# Fitting a helical minibinder to a YaiI/YqxD family protein

How does a binder cover greasy side chains while satisfying the charged and polar groups beside them? That is the problem posed by this site on a YaiI/YqxD family protein from *Pseudoramibacter alactolyticus*, where helices and a terminal loop form a chemically mixed surface.

Target sequence: MKIILDVDTTPRAARNICDTIAQQFGLSLVSVSDIDRDAGDPRERTDRILAALTRNDIVVTDDYTLADRIYEHAMAAVSPKGFVFTAANMDELLYERYLKNKKAAEAPTPAPSKRGLARRARAEERAFTSLMLDLISPVSKEL

Starting 78-residue binder: MRRRRRRRLIKELELYLELLFQLVKQFRALIERLERLEADSGSSDEERTRLRQEAERTYMIMEIVAERIFRLLRKLRR

Predicted starting complex, target first:
Amino acid sequence: MKIILDVDTTPRAARNICDTIAQQFGLSLVSVSDIDRDAGDPRERTDRILAALTRNDIVVTDDYTLADRIYEHAMAAVSPKGFVFTAANMDELLYERYLKNKKAAEAPTPAPSKRGLARRARAEERAFTSLMLDLISPVSKEL
Amino acid sequence: MRRRRRRRLIKELELYLELLFQLVKQFRALIERLERLEADSGSSDEERTRLRQEAERTYMIMEIVAERIFRLLRKLRR
């Protein structure tokens, strides 16, 4: 089992959580980035992930298009916002992301309050941590 | 509870206890660094903020791990 991490879409807090979990459970952590691409590998990060991925691996990404291409080939594809990409939610997630991007391009809205953003970030970090521990722990899944 | 399942629960408990112990050590080290930086009027506000956030995150993970240890202990008492 390894954790494949899409660095381009995963916040530092979630990357730090993955590093801690991988270290304590003796898992390999593989980082993939289009921004910081290996000079000898021209492949985009999606194709690099597909080439490295096994059915026992966890992929962490907040790129919904990437997740749509890979989730069926992994043990789980997980958002740093604390949810799993599944056949049941993938189409809705892609549509919601499209609408959000279209609305932002037409009429940018002011950012939410700092307090609201911090509260949401802490909730997402807690959900993500719990989800990762559930996926890694085979005994917890049996119960 | 069958003996094989009990052994797996004990092994998982040992892993979570070790994880909790390492998190406690990390948390103590972060708090000690924060205390030194706050006593040093020359330290950067950015560094203090980063360490506070890291300590808060470490504590959150400790809470989640402790809750799972507690649930494992209850399952083992059957």

All structures and outcomes here are computed predictions, not measurements, and real binding may differ.

## 1. Leucine 9 to isoleucine

What happens if we change leucine 9 to isoleucine, in the binder's first helix? The mutation is predicted to be neutral. Either isomer only grazes the target's Val139, so branching seems to matter little. The starting design remains the current lead.

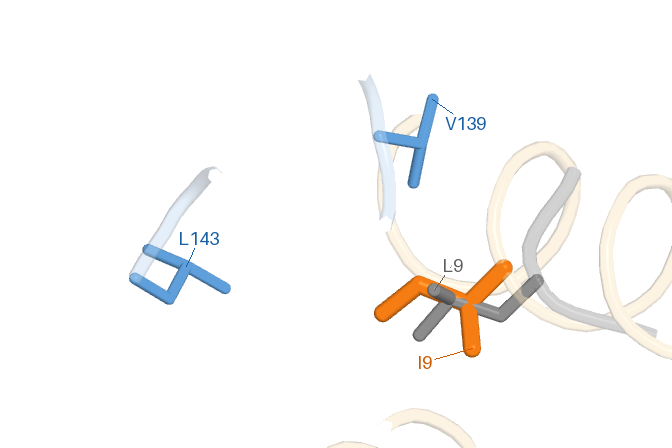
Leucine 9 (gray) to isoleucine (orange), with target Val139 and Leu143 in blue. Here and below, any dashes link polar atoms that lie close in one sampled model; some don't hold up in repeat predictions, and the text doesn't count them.

## 2. Arginine 5 to phenylalanine

And arginine 5 to phenylalanine, one turn earlier? This mutant ranks higher and becomes the current lead. Arginine lay against target Leu143, whereas the ring rests along Ser140, Lys141 and Glu142. Binder Glu12 and Tyr16 also gain hydrogen bonds to that loop's backbone, so the benefit may be partly indirect.

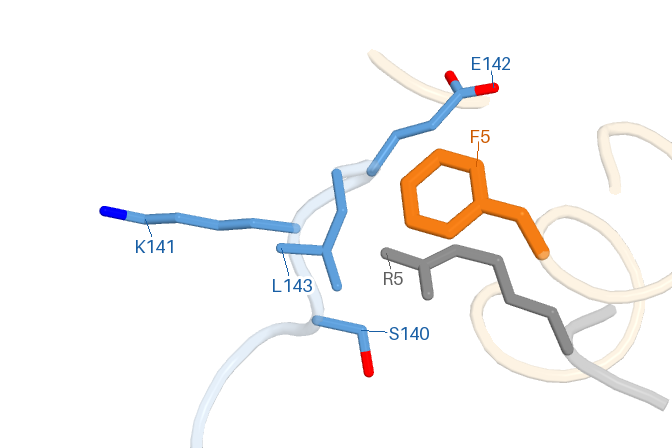
Arginine 5 to phenylalanine, with target Ser140, Lys141, Glu142 and Leu143.

## 3. Arginine 57 to serine

In the second helix, how does arginine 57 to serine fare? It is predicted to be beneficial and is kept. Arginine leaned on target Asn16 and Ile17, which serine hardly reaches. Binder Gln26 gains a hydrogen bond to target Thr20, although Phe5 loses its loop contacts. Removing a long, positive side chain may let the helices settle better.

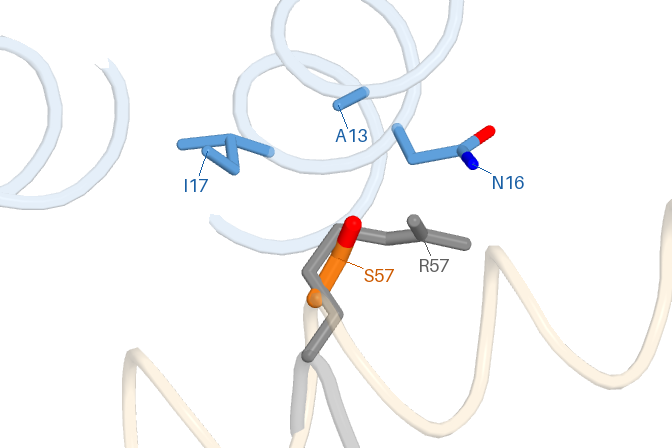
Arginine 57 to serine, with target Ala13, Asn16 and Ile17.

## 4. Leucine 19 to glutamine

What would you expect from leucine 19 to glutamine, in the first helix? The mutant ranks lower and is set aside. Leucine contacts target Gln24 and Phe25; glutamine hydrogen-bonds to the Gln24 backbone but leaves the aromatic ring. The new bond apparently cannot repay the lost nonpolar contact and the loss of binder Gln26's bond to Thr20.

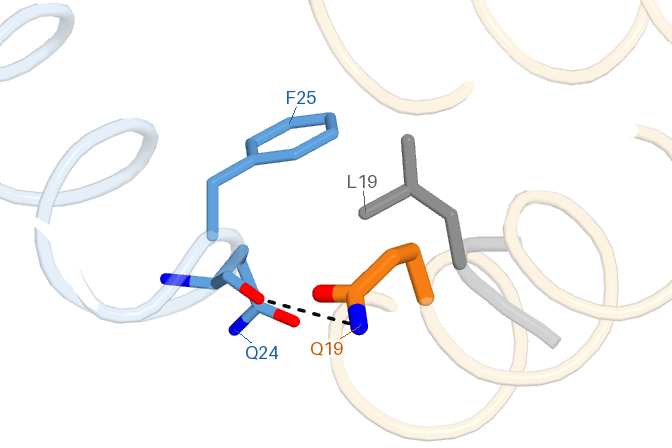
Leucine 19 to glutamine, with target Gln24 and Phe25.

## 5. Glutamine 26 to tyrosine

Further along that helix, what about glutamine 26 to tyrosine? This is predicted to be deleterious, so glutamine stays. Its amide, able to donate and accept hydrogen bonds, engages target Thr20 and Gln24. The bulkier tyrosine finds no lasting contact.

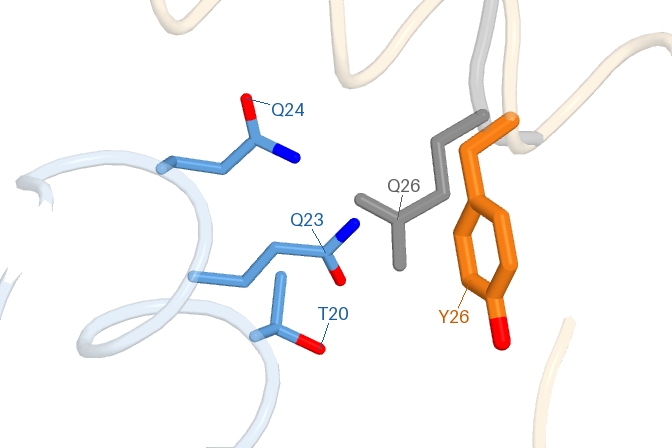
Glutamine 26 to tyrosine, with target Thr20, Gln23 and Gln24.

## 6. Arginine 68 to phenylalanine

What follows from changing arginine 68 to phenylalanine, in the second helix? The design ranks far lower than the current lead. Arginine forms a salt bridge with target Asp134, hydrogen-bonds to the Ser130 backbone and lies against Leu133. The ring still meets Leu133 and Asp134 but cannot supply the polar interactions, the likely cause of the drop.

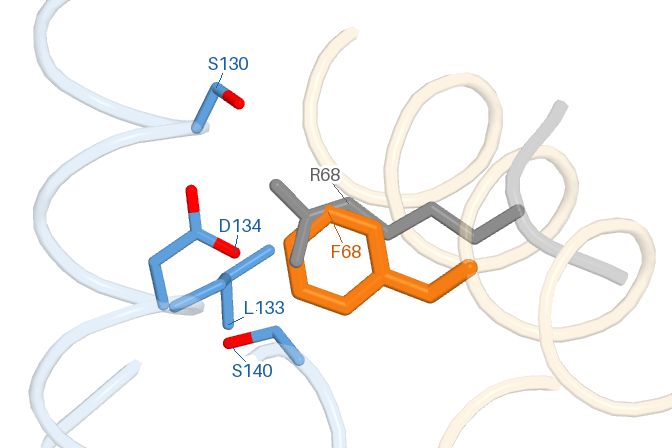
Arginine 68 to phenylalanine, with target Ser130, Leu133 and Asp134.

## 7. Glutamine 53 to leucine

Earlier in the same helix, how does glutamine 53 to leucine do? It is predicted to be harmful and is dropped. Glutamine only brushes target Arg12 and Asn16. Leucine sits against Arg12 but offers nothing to its charge, and binder Gln26 loses its bond to Thr20; either could contribute.

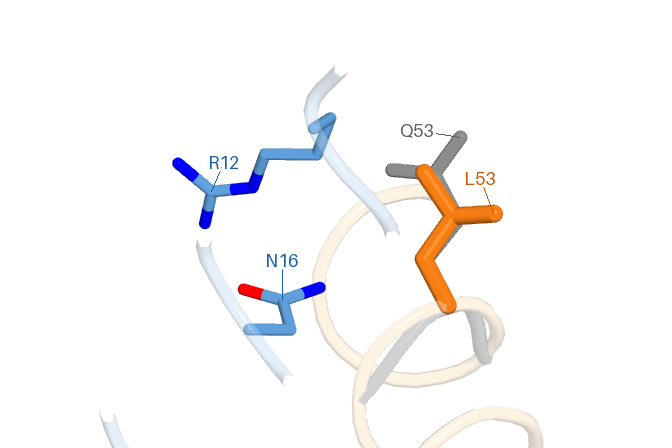
Glutamine 53 to leucine, with target Arg12 and Asn16.

## 8. Glutamine 22 to glycine

What if we remove a first-helix side chain, changing glutamine 22 to glycine? The mutant ranks far higher and takes over as the current lead. Glutamine scarcely met target Gln24, but now the binder's backbone hydrogen-bonds to it. Glycine usually costs helix stability, yet here it may allow a closer approach.

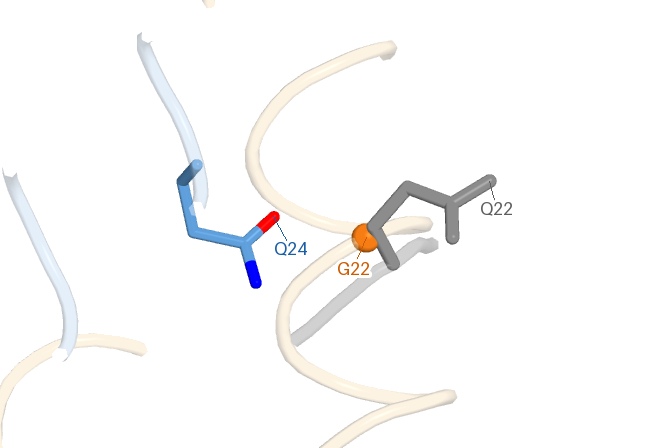
Glutamine 22 to glycine, with target Gln24.

## 9. Positions 8, 26 and 50

How do arginine 8 to glutamate, glutamine 26 to tyrosine and arginine 50 to alanine fare together? The combination is predicted to be strongly deleterious, and none is kept. In the first helix, Glu8 gives up most of arginine's contact with target Val139 and Leu143. Tyr26 rests against Thr20 and Gln23 without glutamine's hydrogen bonds, and binder Gly22 loses its bond too. Position 50, in the second helix, only skims target Arg12 either way. We cannot divide the blame from this mutant alone.

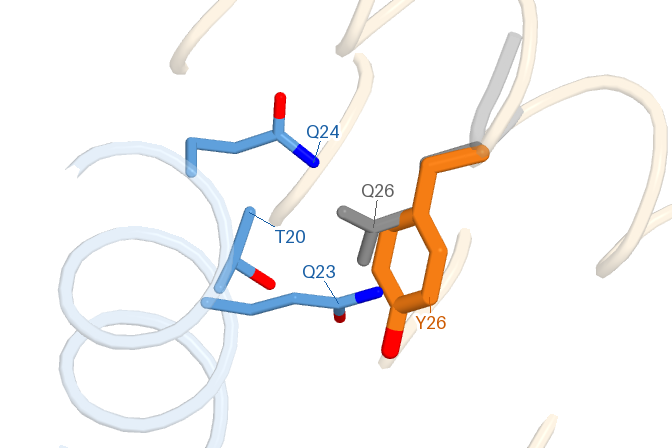
Glutamine 26 to tyrosine, with target Thr20, Gln23 and Gln24.

## 10. Glutamate 54 to phenylalanine

What does glutamate 54 to phenylalanine do in the second helix? It is predicted to be harmless, without advantage, and the current lead stands. Glutamate barely reached target Asn16, while the ring lies against Asn16 and Asp19. Covering such polar residues with hydrocarbon may earn little.

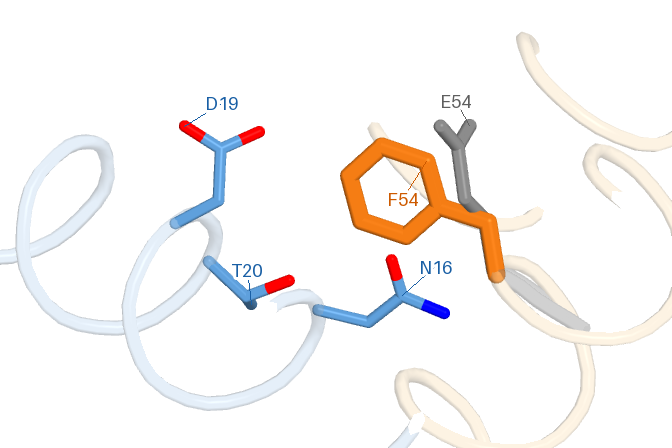
Glutamate 54 to phenylalanine, with target Asn16, Asp19 and Thr20.

## 11. Glutamine 26 to tyrosine, with Gly22

With Gly22 in place, what does glutamine 26 to tyrosine do alone? It ranks far lower and is discarded. Tyrosine still touches target Thr20, but the hydrogen bonds from binder positions 26 and 22 vanish. This mutation could therefore suffice to explain the ninth mutant's fall.

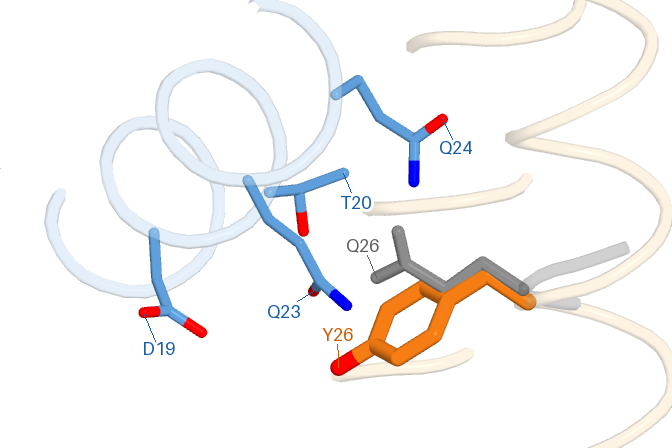
Glutamine 26 to tyrosine, with target Asp19, Thr20, Gln23 and Gln24.

## 12. Arginine 68 to threonine

What about arginine 68 to threonine, a small polar residue? The change is predicted to be very harmful, so arginine remains. Threonine keeps none of the contacts with target Ser130, Leu133 and Asp134. Taken with phenylalanine, this suggests a need for both reach and positive charge.

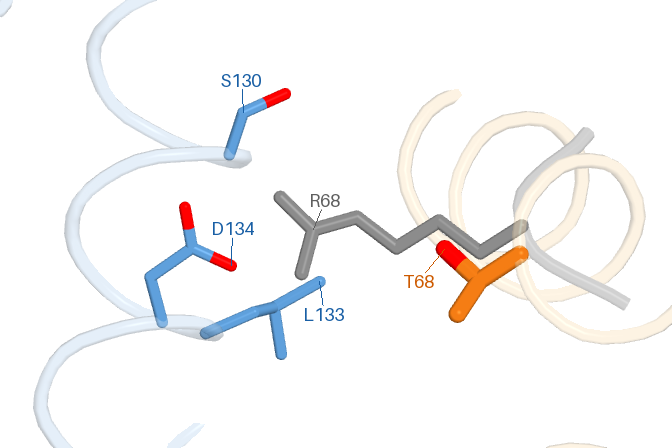
Arginine 68 to threonine, with target Ser130, Leu133 and Asp134.

## 13. Serine 57 to lysine

Where would you place serine 57 to lysine? It ranks lower, and serine is retained. Where serine made only faint contact, lysine meets target Ala13 and forms a salt bridge with Glu125. However, binder Gly22 loses its hydrogen bond and Leu15 leaves target Pro138. Like arginine, lysine may gain locally while disturbing the wider fit.

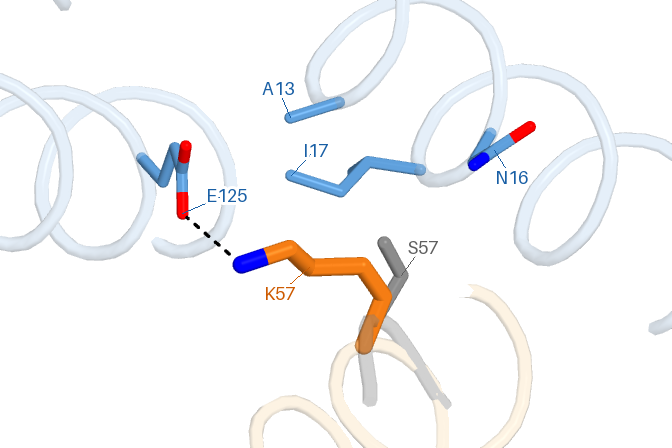
Serine 57 to lysine, with target Ala13, Asn16, Ile17 and Glu125.

## 14. Valine 65 to leucine

What comes of adding a carbon in the second helix, with valine 65 to leucine? The mutation is predicted to be strongly deleterious and is not adopted. Both residues merely graze target Leu133, so local contacts do not explain it. The binder's Gly22 bond disappears, perhaps reflecting a shift in the helices.

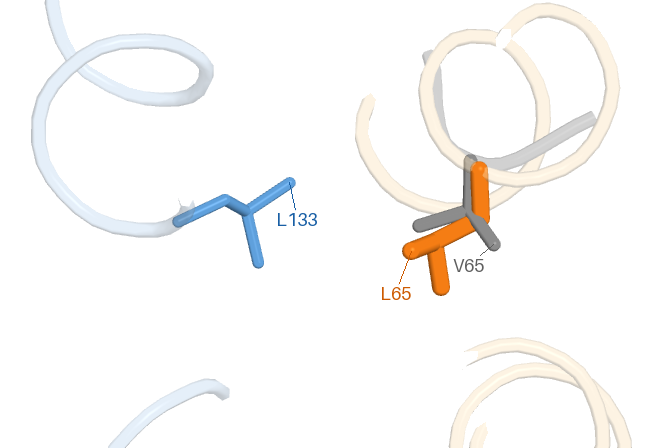
Valine 65 to leucine, with target Leu133.

## 15. Leucine 23 to alanine

And if we trim leucine 23 to alanine, next to Gly22? This mutant ranks far lower, leaving the current lead unchanged. Leucine presses against target Gln24, which alanine hardly reaches, and the bonds from binder Gly22 to Gln24 and Gln26 to Thr20 are lost. Leucine plausibly braces this polar network.

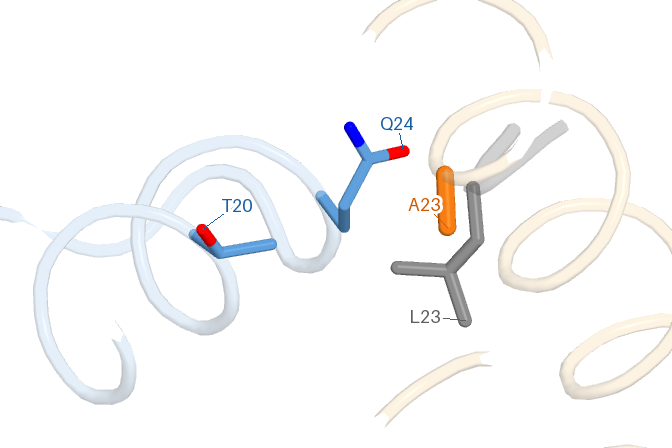
Leucine 23 to alanine, with target Thr20 and Gln24.

## 16. Positions 19, 53 and 58

What results from combining leucine 19 to valine, glutamine 53 to aspartate and threonine 58 to valine? The set is predicted to be helpful and becomes the current lead. Val19 preserves contact with target Gln24 and Phe25. In the second helix, Asp53 turns a faint contact with target Arg12 into a salt bridge, while position 58 still only brushes Thr20. The charge pair is a tempting explanation, but no mutant isolates it.

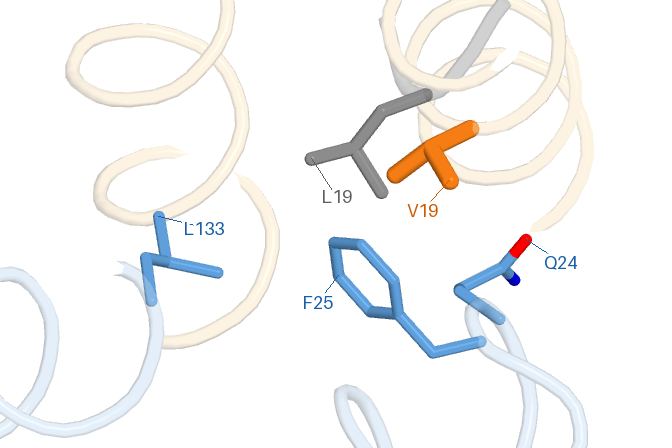
Leucine 19 to valine, with target Gln24, Phe25 and Leu133.

## What does this target want?

The best design ranks far higher than the start and has a confidently predicted interface. It carries Phe5, Val19, Gly22, Asp53, Ser57 and Val58.

Final sequence: MRRRFRRRLIKELELYLEVLFGLVKQFRALIERLERLEADSGSSDEERTRLRDEAESVYMIMEIVAERIFRLLRKLRR

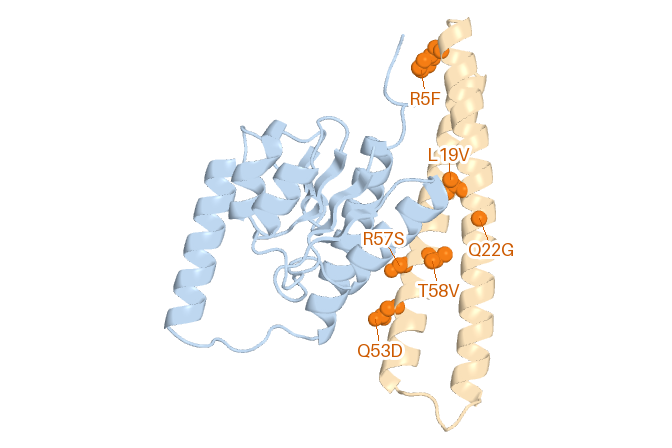
The final complex, with the target pale blue, the binder pale orange and side chains that differ from the start as orange spheres.

On the binder's first helix, the predictions favor a close fit around target Thr20, Gln24 and Phe25: a nonpolar residue at 19, glycine at 22, leucine's bulk at 23 and glutamine's amide at 26. Near the target's terminal loop, they prefer phenylalanine to arginine at 5.

On the second helix, they favor arginine at 68 facing target Asp134, a small residue at 57 and valine at 65, and they accommodate aspartate at 53 opposite Arg12. Binder Met60, Ile61 and Ile64 provide nonpolar contact, while Glu63 and Glu67 pair with target Arg126, although no mutant tests these positions.

The predictions argue against tyrosine at 26, long positive side chains at 57 and losing the charge at 68. Above all, they favor preserving the hydrogen bonds around target Thr20 and Gln24 over adding a contact elsewhere at their expense.